Student: The target is the regulatory protein RecX from Enterobacteriaceae.

Target sequence: MPAVPQKVMGPARIRQELNQKGISREATEKAMRECDIDWCALARDQATRKYGEPLPTVFSEKVKIQRFLLYRGYLMEDIQDIWRNFAD

Starting minibinder: LSRRRLRRLVRRAANNPSATARDIVREIRRASRNRADFVAGIARLLISLLARLGPTRRTRRLVDAFLRMFRELEEEEEEEEEEEA

Predicted complex (target, then binder):
């Protein structure tokens, strides 16, 4: 499977990249715990760049967006909240 | 290595990578109590760069440059210890 160059990585792909570069899993996980990165905000930014703002709320479109973000390496726990940062 | 200091280092690395890589690695080394903290600090920098800039060929070259500086610094420290022994 060819790797597709991507503009932004989610955390799962970043872990993979660092491991391939020789950084231990333990060091990577310690670093992830110590990072101040809002993965949900990054996932939302990626989605709005591709699908527009506001994000569609129709179920079929939400599934499509979630699959796109999973492919980019975001976790479902971060993806599910990209619609919940609003007061509703 | 504080979150504020790391953010400053990430901004420096993104703007002037070739000019700052050695200095940034040395700054992380000085902020680290041991090798595990040093490696984790390097990893935090790389995670932030990848998350901010994405996995472009240029970003990966930057990541490789920081790892090269990290390894070079460790080799220099090993050589100094051998000379003192």
């Amino acid at each position: 499977m060819p790797a597709v160059p991507q503009k932004v990585m989610g955390p799962a792909r970043i872990r993979q990249e660092l491991n391939q570069k020789g950084i231990s899993r333990e060091a990577t996980e310690k670093a992830m715990r110590e990072c101040d990165i809002d993965w949900c905000a990054l996932a939302r930014d990626q989605a709005t760049r591709k699908y527009g703002e506001p994000l569609p709320t129709v179920f079929s479109e939400k599934v499509k967006i979630q699959r796109f973000l999973l492919y980019r390496g975001y976790l479902m726990e971060d993806i599910q909240d990209i619609w919940r940062n609003f007061a509703d | 290595l504080s979150r504020r200091r790391l953010r400053r280092l990430v901004r420096r690395a993104a703007n002037n990578p070739s000019a700052t890589a050695r200095d940034i690695v040395r700054e992380i080394r000085r902020a680290s109590r041991n090798r595990a903290d040093f490696v984790a600090g390097i990893a935090r920098l790389l995670i932030s760069l990848l998350a901010r800039l994405g996995p472009t060929r240029r970003t990966r070259r930057l990541v490789d440059a920081f790892l090269r500086m990290f390894r070079e610094l460790e080799e220099e420290e090993e050589e100094e210890e051998e000379e003192e022994a």

Tutor: Every structure here, and every gain, loss or lack of change in binding, is a computational estimate rather than a measurement.

Student: If I47M/R60L were made in the starting binder, would you predict stronger or weaker binding?

Tutor: Weaker, by prediction, so the starting design remains our baseline for comparison. The binder's I47, on helix 3, nestles among the target's I14, L18, A31, M32, C35 and W39. Methionine reaches target I37 but gives up C35 and W39. On helix 4, leucine cannot keep R60's salt bridge to target E17. Either swap could be responsible.

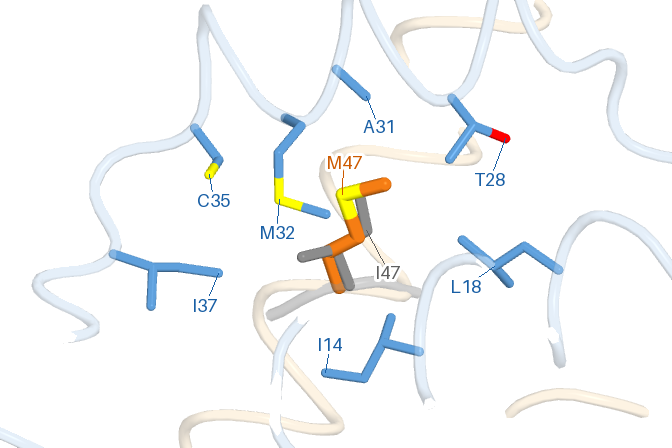
I47M near target I14, L18, A31, M32, C35 and I37, with the old side chain gray, the new one orange and target residues blue. Throughout, dashed lines are the polar contacts of just the one model drawn; the text follows the consensus of the predictions, so the two can differ.

Student: Before I put A43L/I47M on the order sheet, is it expected to hurt binding?

Tutor: Yes, predicted binding suffers badly, and no reliable bound arrangement emerges. The binder's A43, on helix 3, sits just at the edge of contact with target L18, I23, A27 and A31. Leucine may be too bulky for that gap, though I47M also disturbs the neighboring hydrophobic contacts.

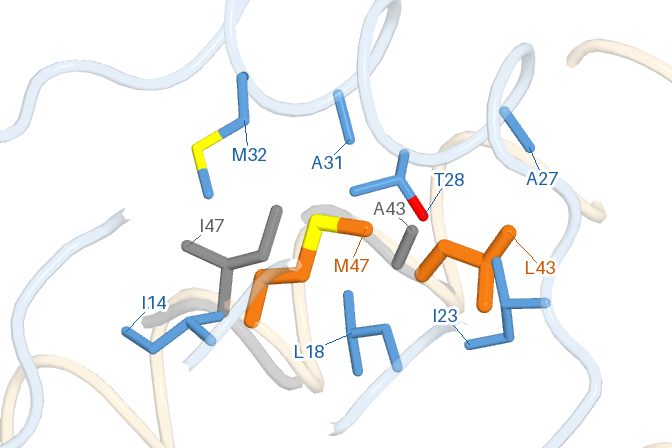
A43L/I47M overlaid on the baseline's pose, near target I14, L18, I23, A27, A31 and M32.

Student: Does V39E/L46I strengthen or weaken the modelled complex?

Tutor: It strengthens it in the prediction, and this variant becomes the baseline. Both swaps lie on helix 3. The binder's V39 rests only against target A27, whereas glutamate also lies along target I23 and hydrogen-bonds to S24, including its backbone. Binder position 46 touches target L18 either way. The new hydrogen bonds are the likelier explanation, although the swaps come together.

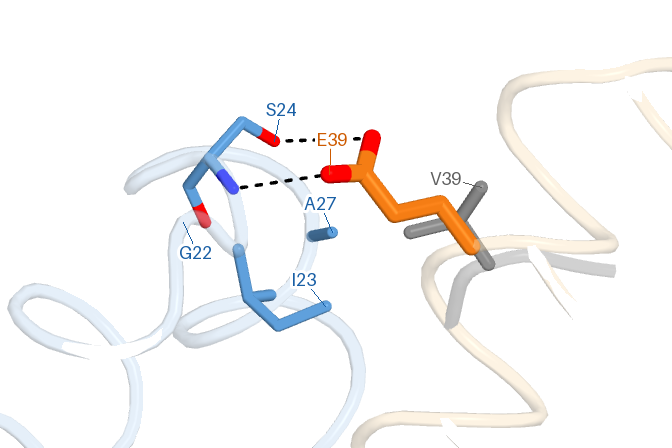
V39E beside target G22, I23, S24 and A27.

Student: Does A43F/L50I reduce the binder's predicted hold on the target?

Tutor: Yes, the computed hold is greatly reduced, with no dependable placement of the binder. Phenylalanine puts a large ring into the small space at binder position 43. Isoleucine branches closer to the backbone than the binder's L50, which meets target M9 and I14 from helix 3. Two variants that enlarge A43 now fare very poorly, suggesting crowding, but each carries a second swap.

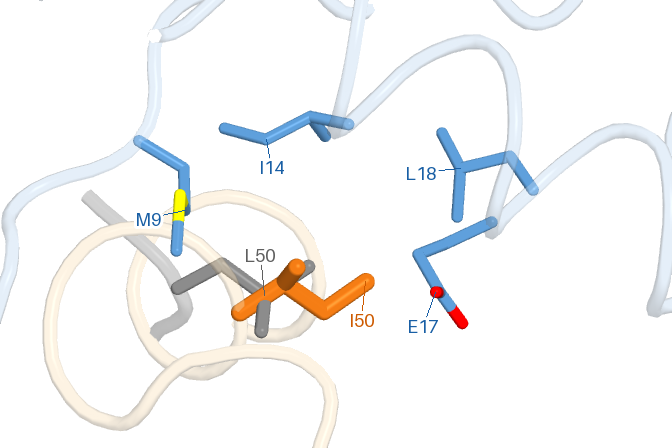
L50I beside target M9, I14, E17 and L18.

Student: Does R44K/I47Q make the modelled association less stable?

Tutor: Yes, it is predicted to be far less stable, and the model cannot settle on how the two meet. The binder's R44, on helix 3, lies along target A31, E34 and C35 and forms a salt bridge with E34. Lysine keeps the charge but has less reach. Glutamine brings a polar amide into the hydrophobic surroundings of binder I47. Burying it is plausibly the greater cost, though that is an inference.

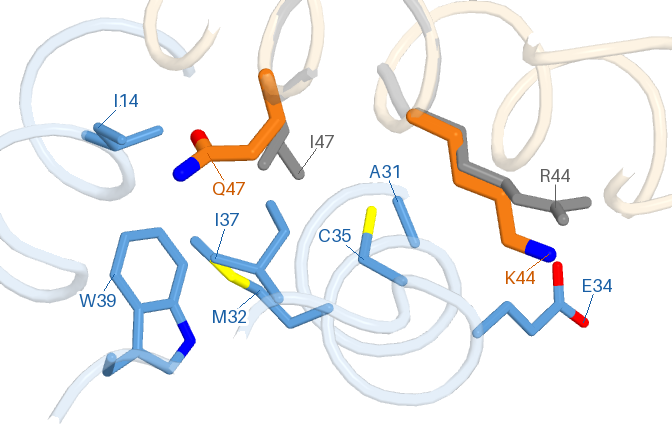
R44K/I47Q overlaid on the baseline's pose, near target I14, A31, M32, E34, C35 and W39.

Student: With A40V/I46M, would you predict a stronger or weaker binder?

Tutor: The prediction is weaker. On helix 3, the binder's A40 faces target A27 and K30, and valine adds A31. Methionine at binder position 46 keeps target L18 and adds I23. The extra contacts don't explain the decline. Larger side chains might strain a close fit, and valine is less comfortable in a helix than alanine.

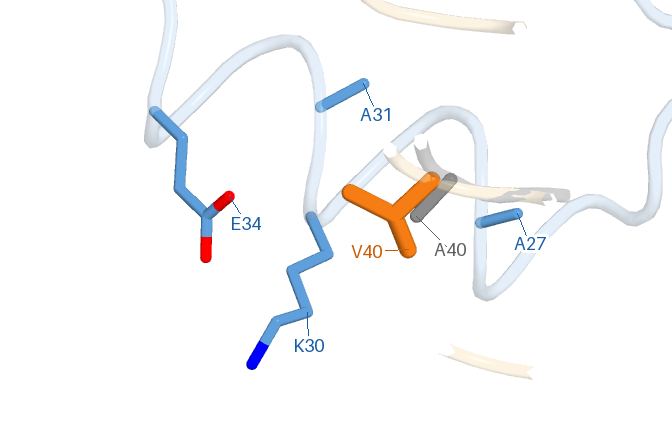
A40V beside target A27, K30, A31 and E34.

Student: Before I order A51V, is it expected to hurt binding?

Tutor: No, it is predicted to help, and it joins the baseline. The binder's A51, on helix 3, touches target I37 and W39. Valine keeps W39 and trades I37 for V8. Nearby, binder P55 picks up target K7, while binder L50 loses target I14. This swap comes alone, so it earns the credit, probably because a slightly larger hydrophobic group fills the space better.

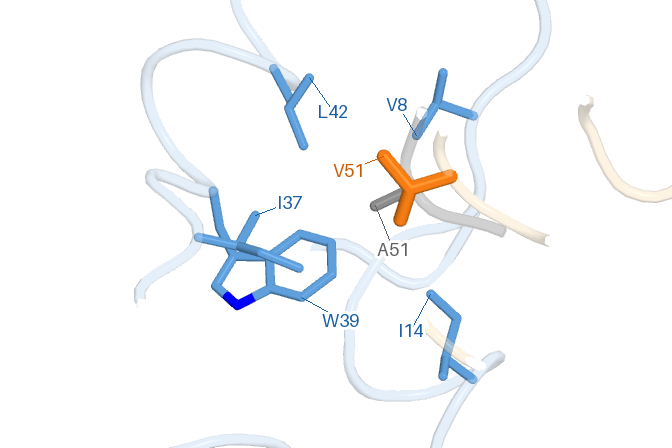
A51V among target V8, I14, I37, W39 and L42.

Student: Does I42V/L67I strengthen or weaken the modelled complex?

Tutor: Neither, in the prediction, so the baseline stays. Binder position 42, on helix 3, has no consistent contact with the target before or after. On helix 4, isoleucine lies against target K21 and I23 just as L67 does, so either shape seems to serve.

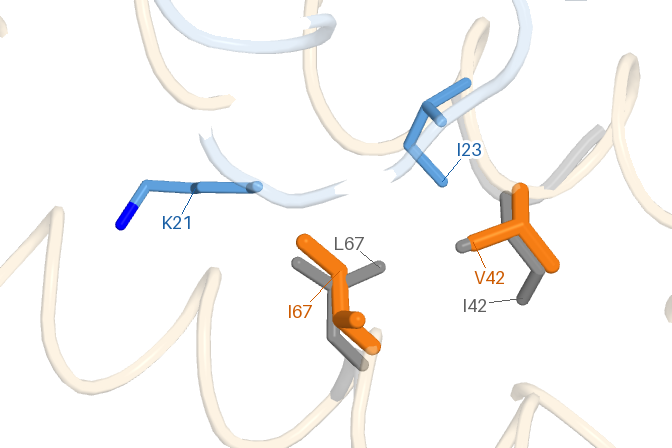
I42V/L67I, with target K21 and I23.

Student: Does T20A reduce the predicted hold on the target?

Tutor: No, the computed hold is essentially unaffected. The binder's T20 is in a loop, and neither threonine nor alanine makes lasting contact with the target.

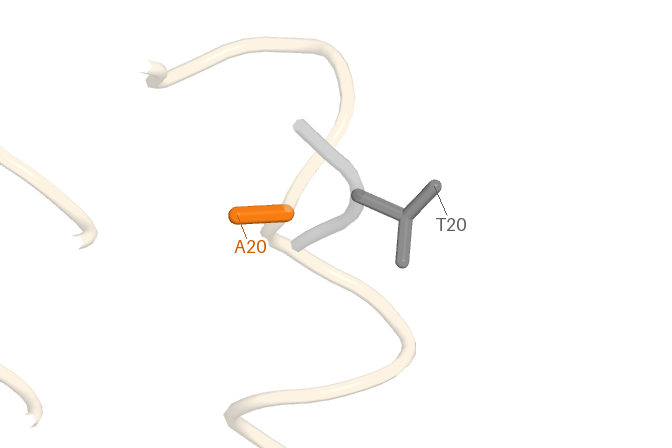
T20A, with no target residue close enough to be drawn.

Student: Does D23R/I46L make the modelled association less stable?

Tutor: No, predicted stability is about the same. Binder position 23, on helix 2, doesn't engage the target with either charge. Leucine at binder position 46 still meets target L18, which supports E39 as the source of the earlier gain. Salt bridges from binder R3 to target D36 and from binder D37 to target K30 disappear at no evident cost.

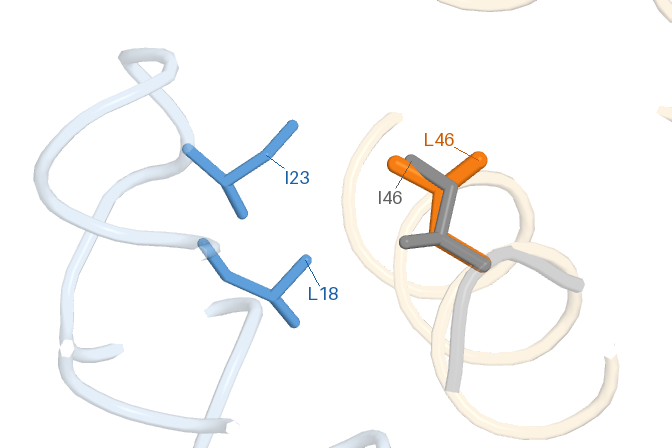
I46L beside target L18 and I23.

Student: If V51A/T56V were made, would you predict stronger or weaker binding?

Tutor: Weaker, as modelled. Alanine at binder position 51 gives up target V8 and returns to I37, keeping W39. Binder position 56 is in a loop and stays clear of the target with either residue. Since A51V helps on its own, undoing it is the likely cause.

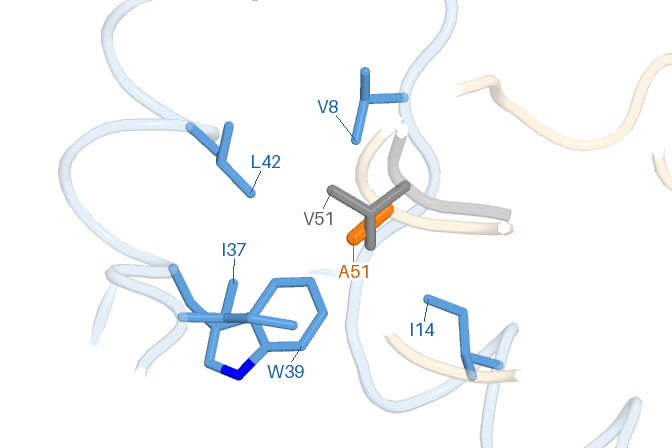
V51A among target V8, I14, I37, W39 and L42.

Student: Before L67I alone goes on the order sheet, is it expected to hurt binding?

Tutor: No, it is predicted to be essentially neutral. The binder's isoleucine keeps target K21 but this time loses I23, so that contact seems dispensable. Binder L50 regains target I14, a contact that comes and goes without tracking the outcome.

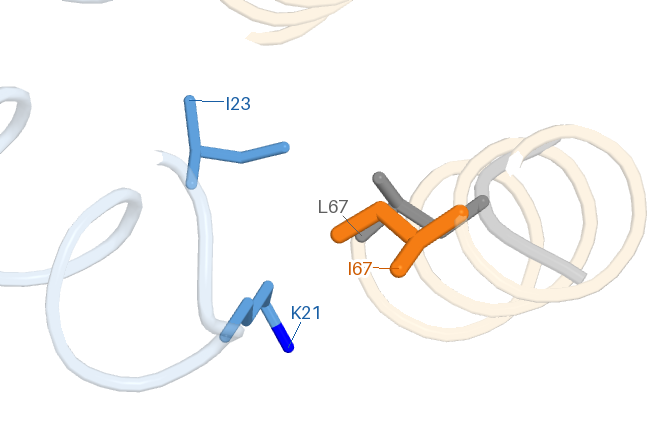
L67I beside target K21 and I23.

Student: Does D37N/L67V strengthen or weaken the modelled complex?

Tutor: It does neither in the prediction. Asparagine removes the charge from the binder's D37, on helix 3, ending its salt bridge with target K30. The shorter valine at binder position 67 only grazes target K21. Binder R71 gains a hydrogen bond to the backbone of target G22, which may compensate, or the lost contacts may simply matter little.

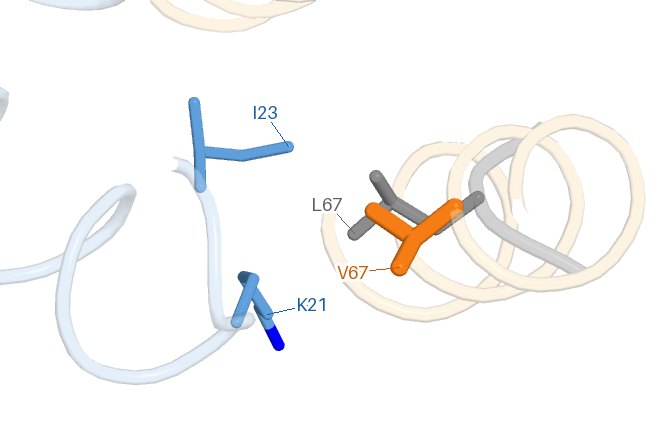
L67V beside target K21 and I23.

Student: Does R60M/E77A reduce the predicted hold on the target?

Tutor: No, the computed hold is much the same. Methionine loses the binder's salt bridge to target E17 and just brushes E17 and K21. Binder position 77, further along helix 4, makes no regular contact. The bridge therefore looks optional, which points toward I47M in the first variant's decline, without proving it.

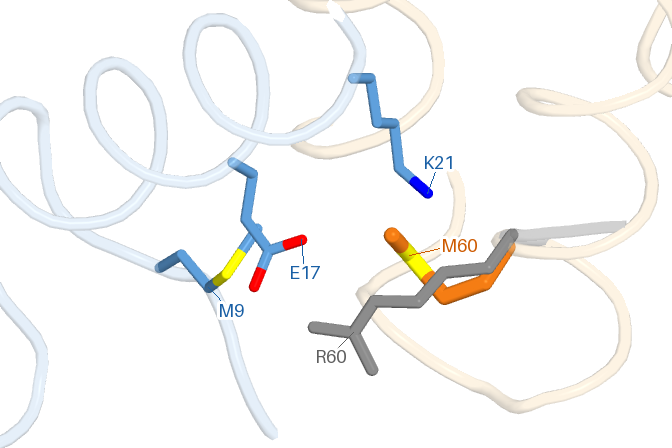
R60M near target M9, E17 and K21.

Student: Does R35L make the modelled association less stable?

Tutor: No, predicted stability hardly changes. Although the binder's R35 is on helix 3, it has no persistent partner on the target, and leucine finds none either.

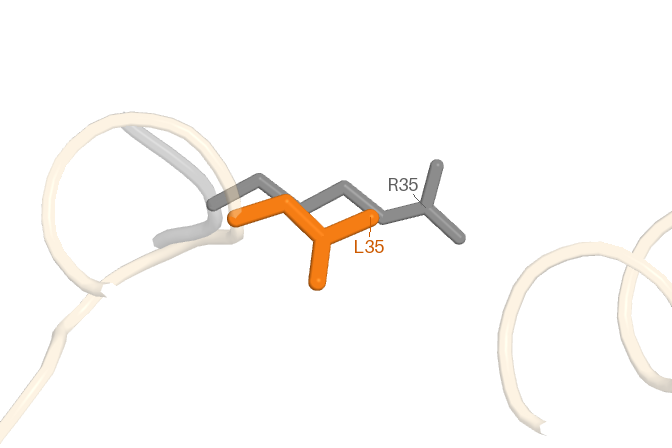
R35L, with no target residue close enough to be drawn.

Student: With I46V/P55K, would you predict a stronger or weaker binder?

Tutor: Neither; the prediction is comparable to the baseline. Valine at binder position 46 still reaches target L18. The binder's loop residue P55 rests against target K7 and M9. Lysine keeps M9 and allows a backbone-to-backbone hydrogen bond with K7, which proline cannot donate. However, it brings positive charge near target R13, and binder R60 loses target E17. These effects may cancel.

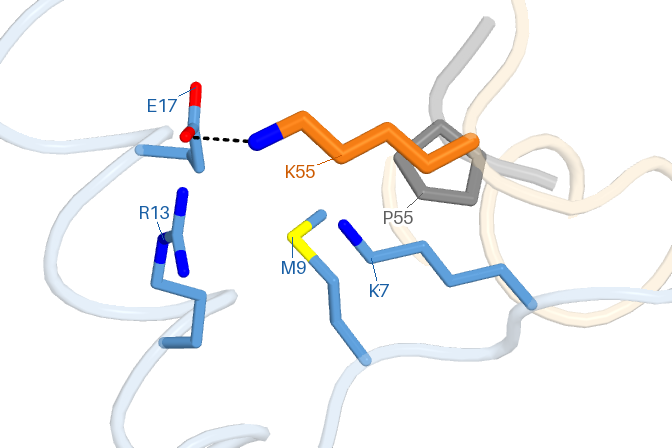
P55K near target K7, M9, R13 and E17.

Student: Which design comes out best overall?

Tutor: The baseline carrying V39E/L46I/A51V. It is predicted to bind far better than the starting design, with a confidently modelled interface.

Its sequence: LSRRRLRRLVRRAANNPSATARDIVREIRRASRNRADFEAGIARLIISLLVRLGPTRRTRRLVDAFLRMFRELEEEEEEEEEEEA

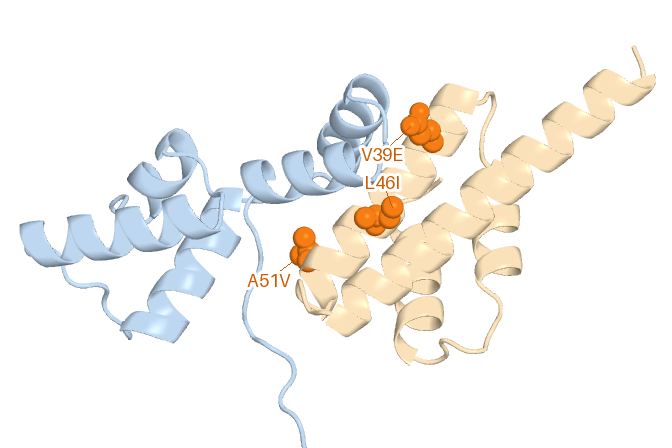
The whole final complex, with the target pale blue, the binder pale orange and side chains that differ from the start as orange spheres.

Student: What does this target want from a binder?

Tutor: The predictions favor a helix fitted closely to its hydrophobic patch. On binder helix 3, that means I47 against target L18, A31, M32 and C35, L50 against target M9, and valine rather than alanine at 51, against target V8 and W39. Binder position 46 accepts leucine, isoleucine or valine against target L18. At the polar edges, the favored design has binder E39 hydrogen-bonding to target S24 and binder R44 pairing with target E34.

Helix 4 looks more forgiving. Binder V63 and D64 meet target K21 but go untested, while position 67 tolerates smaller or differently branched hydrophobic residues. The salt bridges from binder D37 and R60 appear optional, and swaps away from the interface show no predicted benefit.

The predictions argue against enlarging the binder's A40 or A43, or replacing its I47 with methionine or a polar residue, though those warnings all rest on paired swaps. They favor a snug fit over simply adding contacts.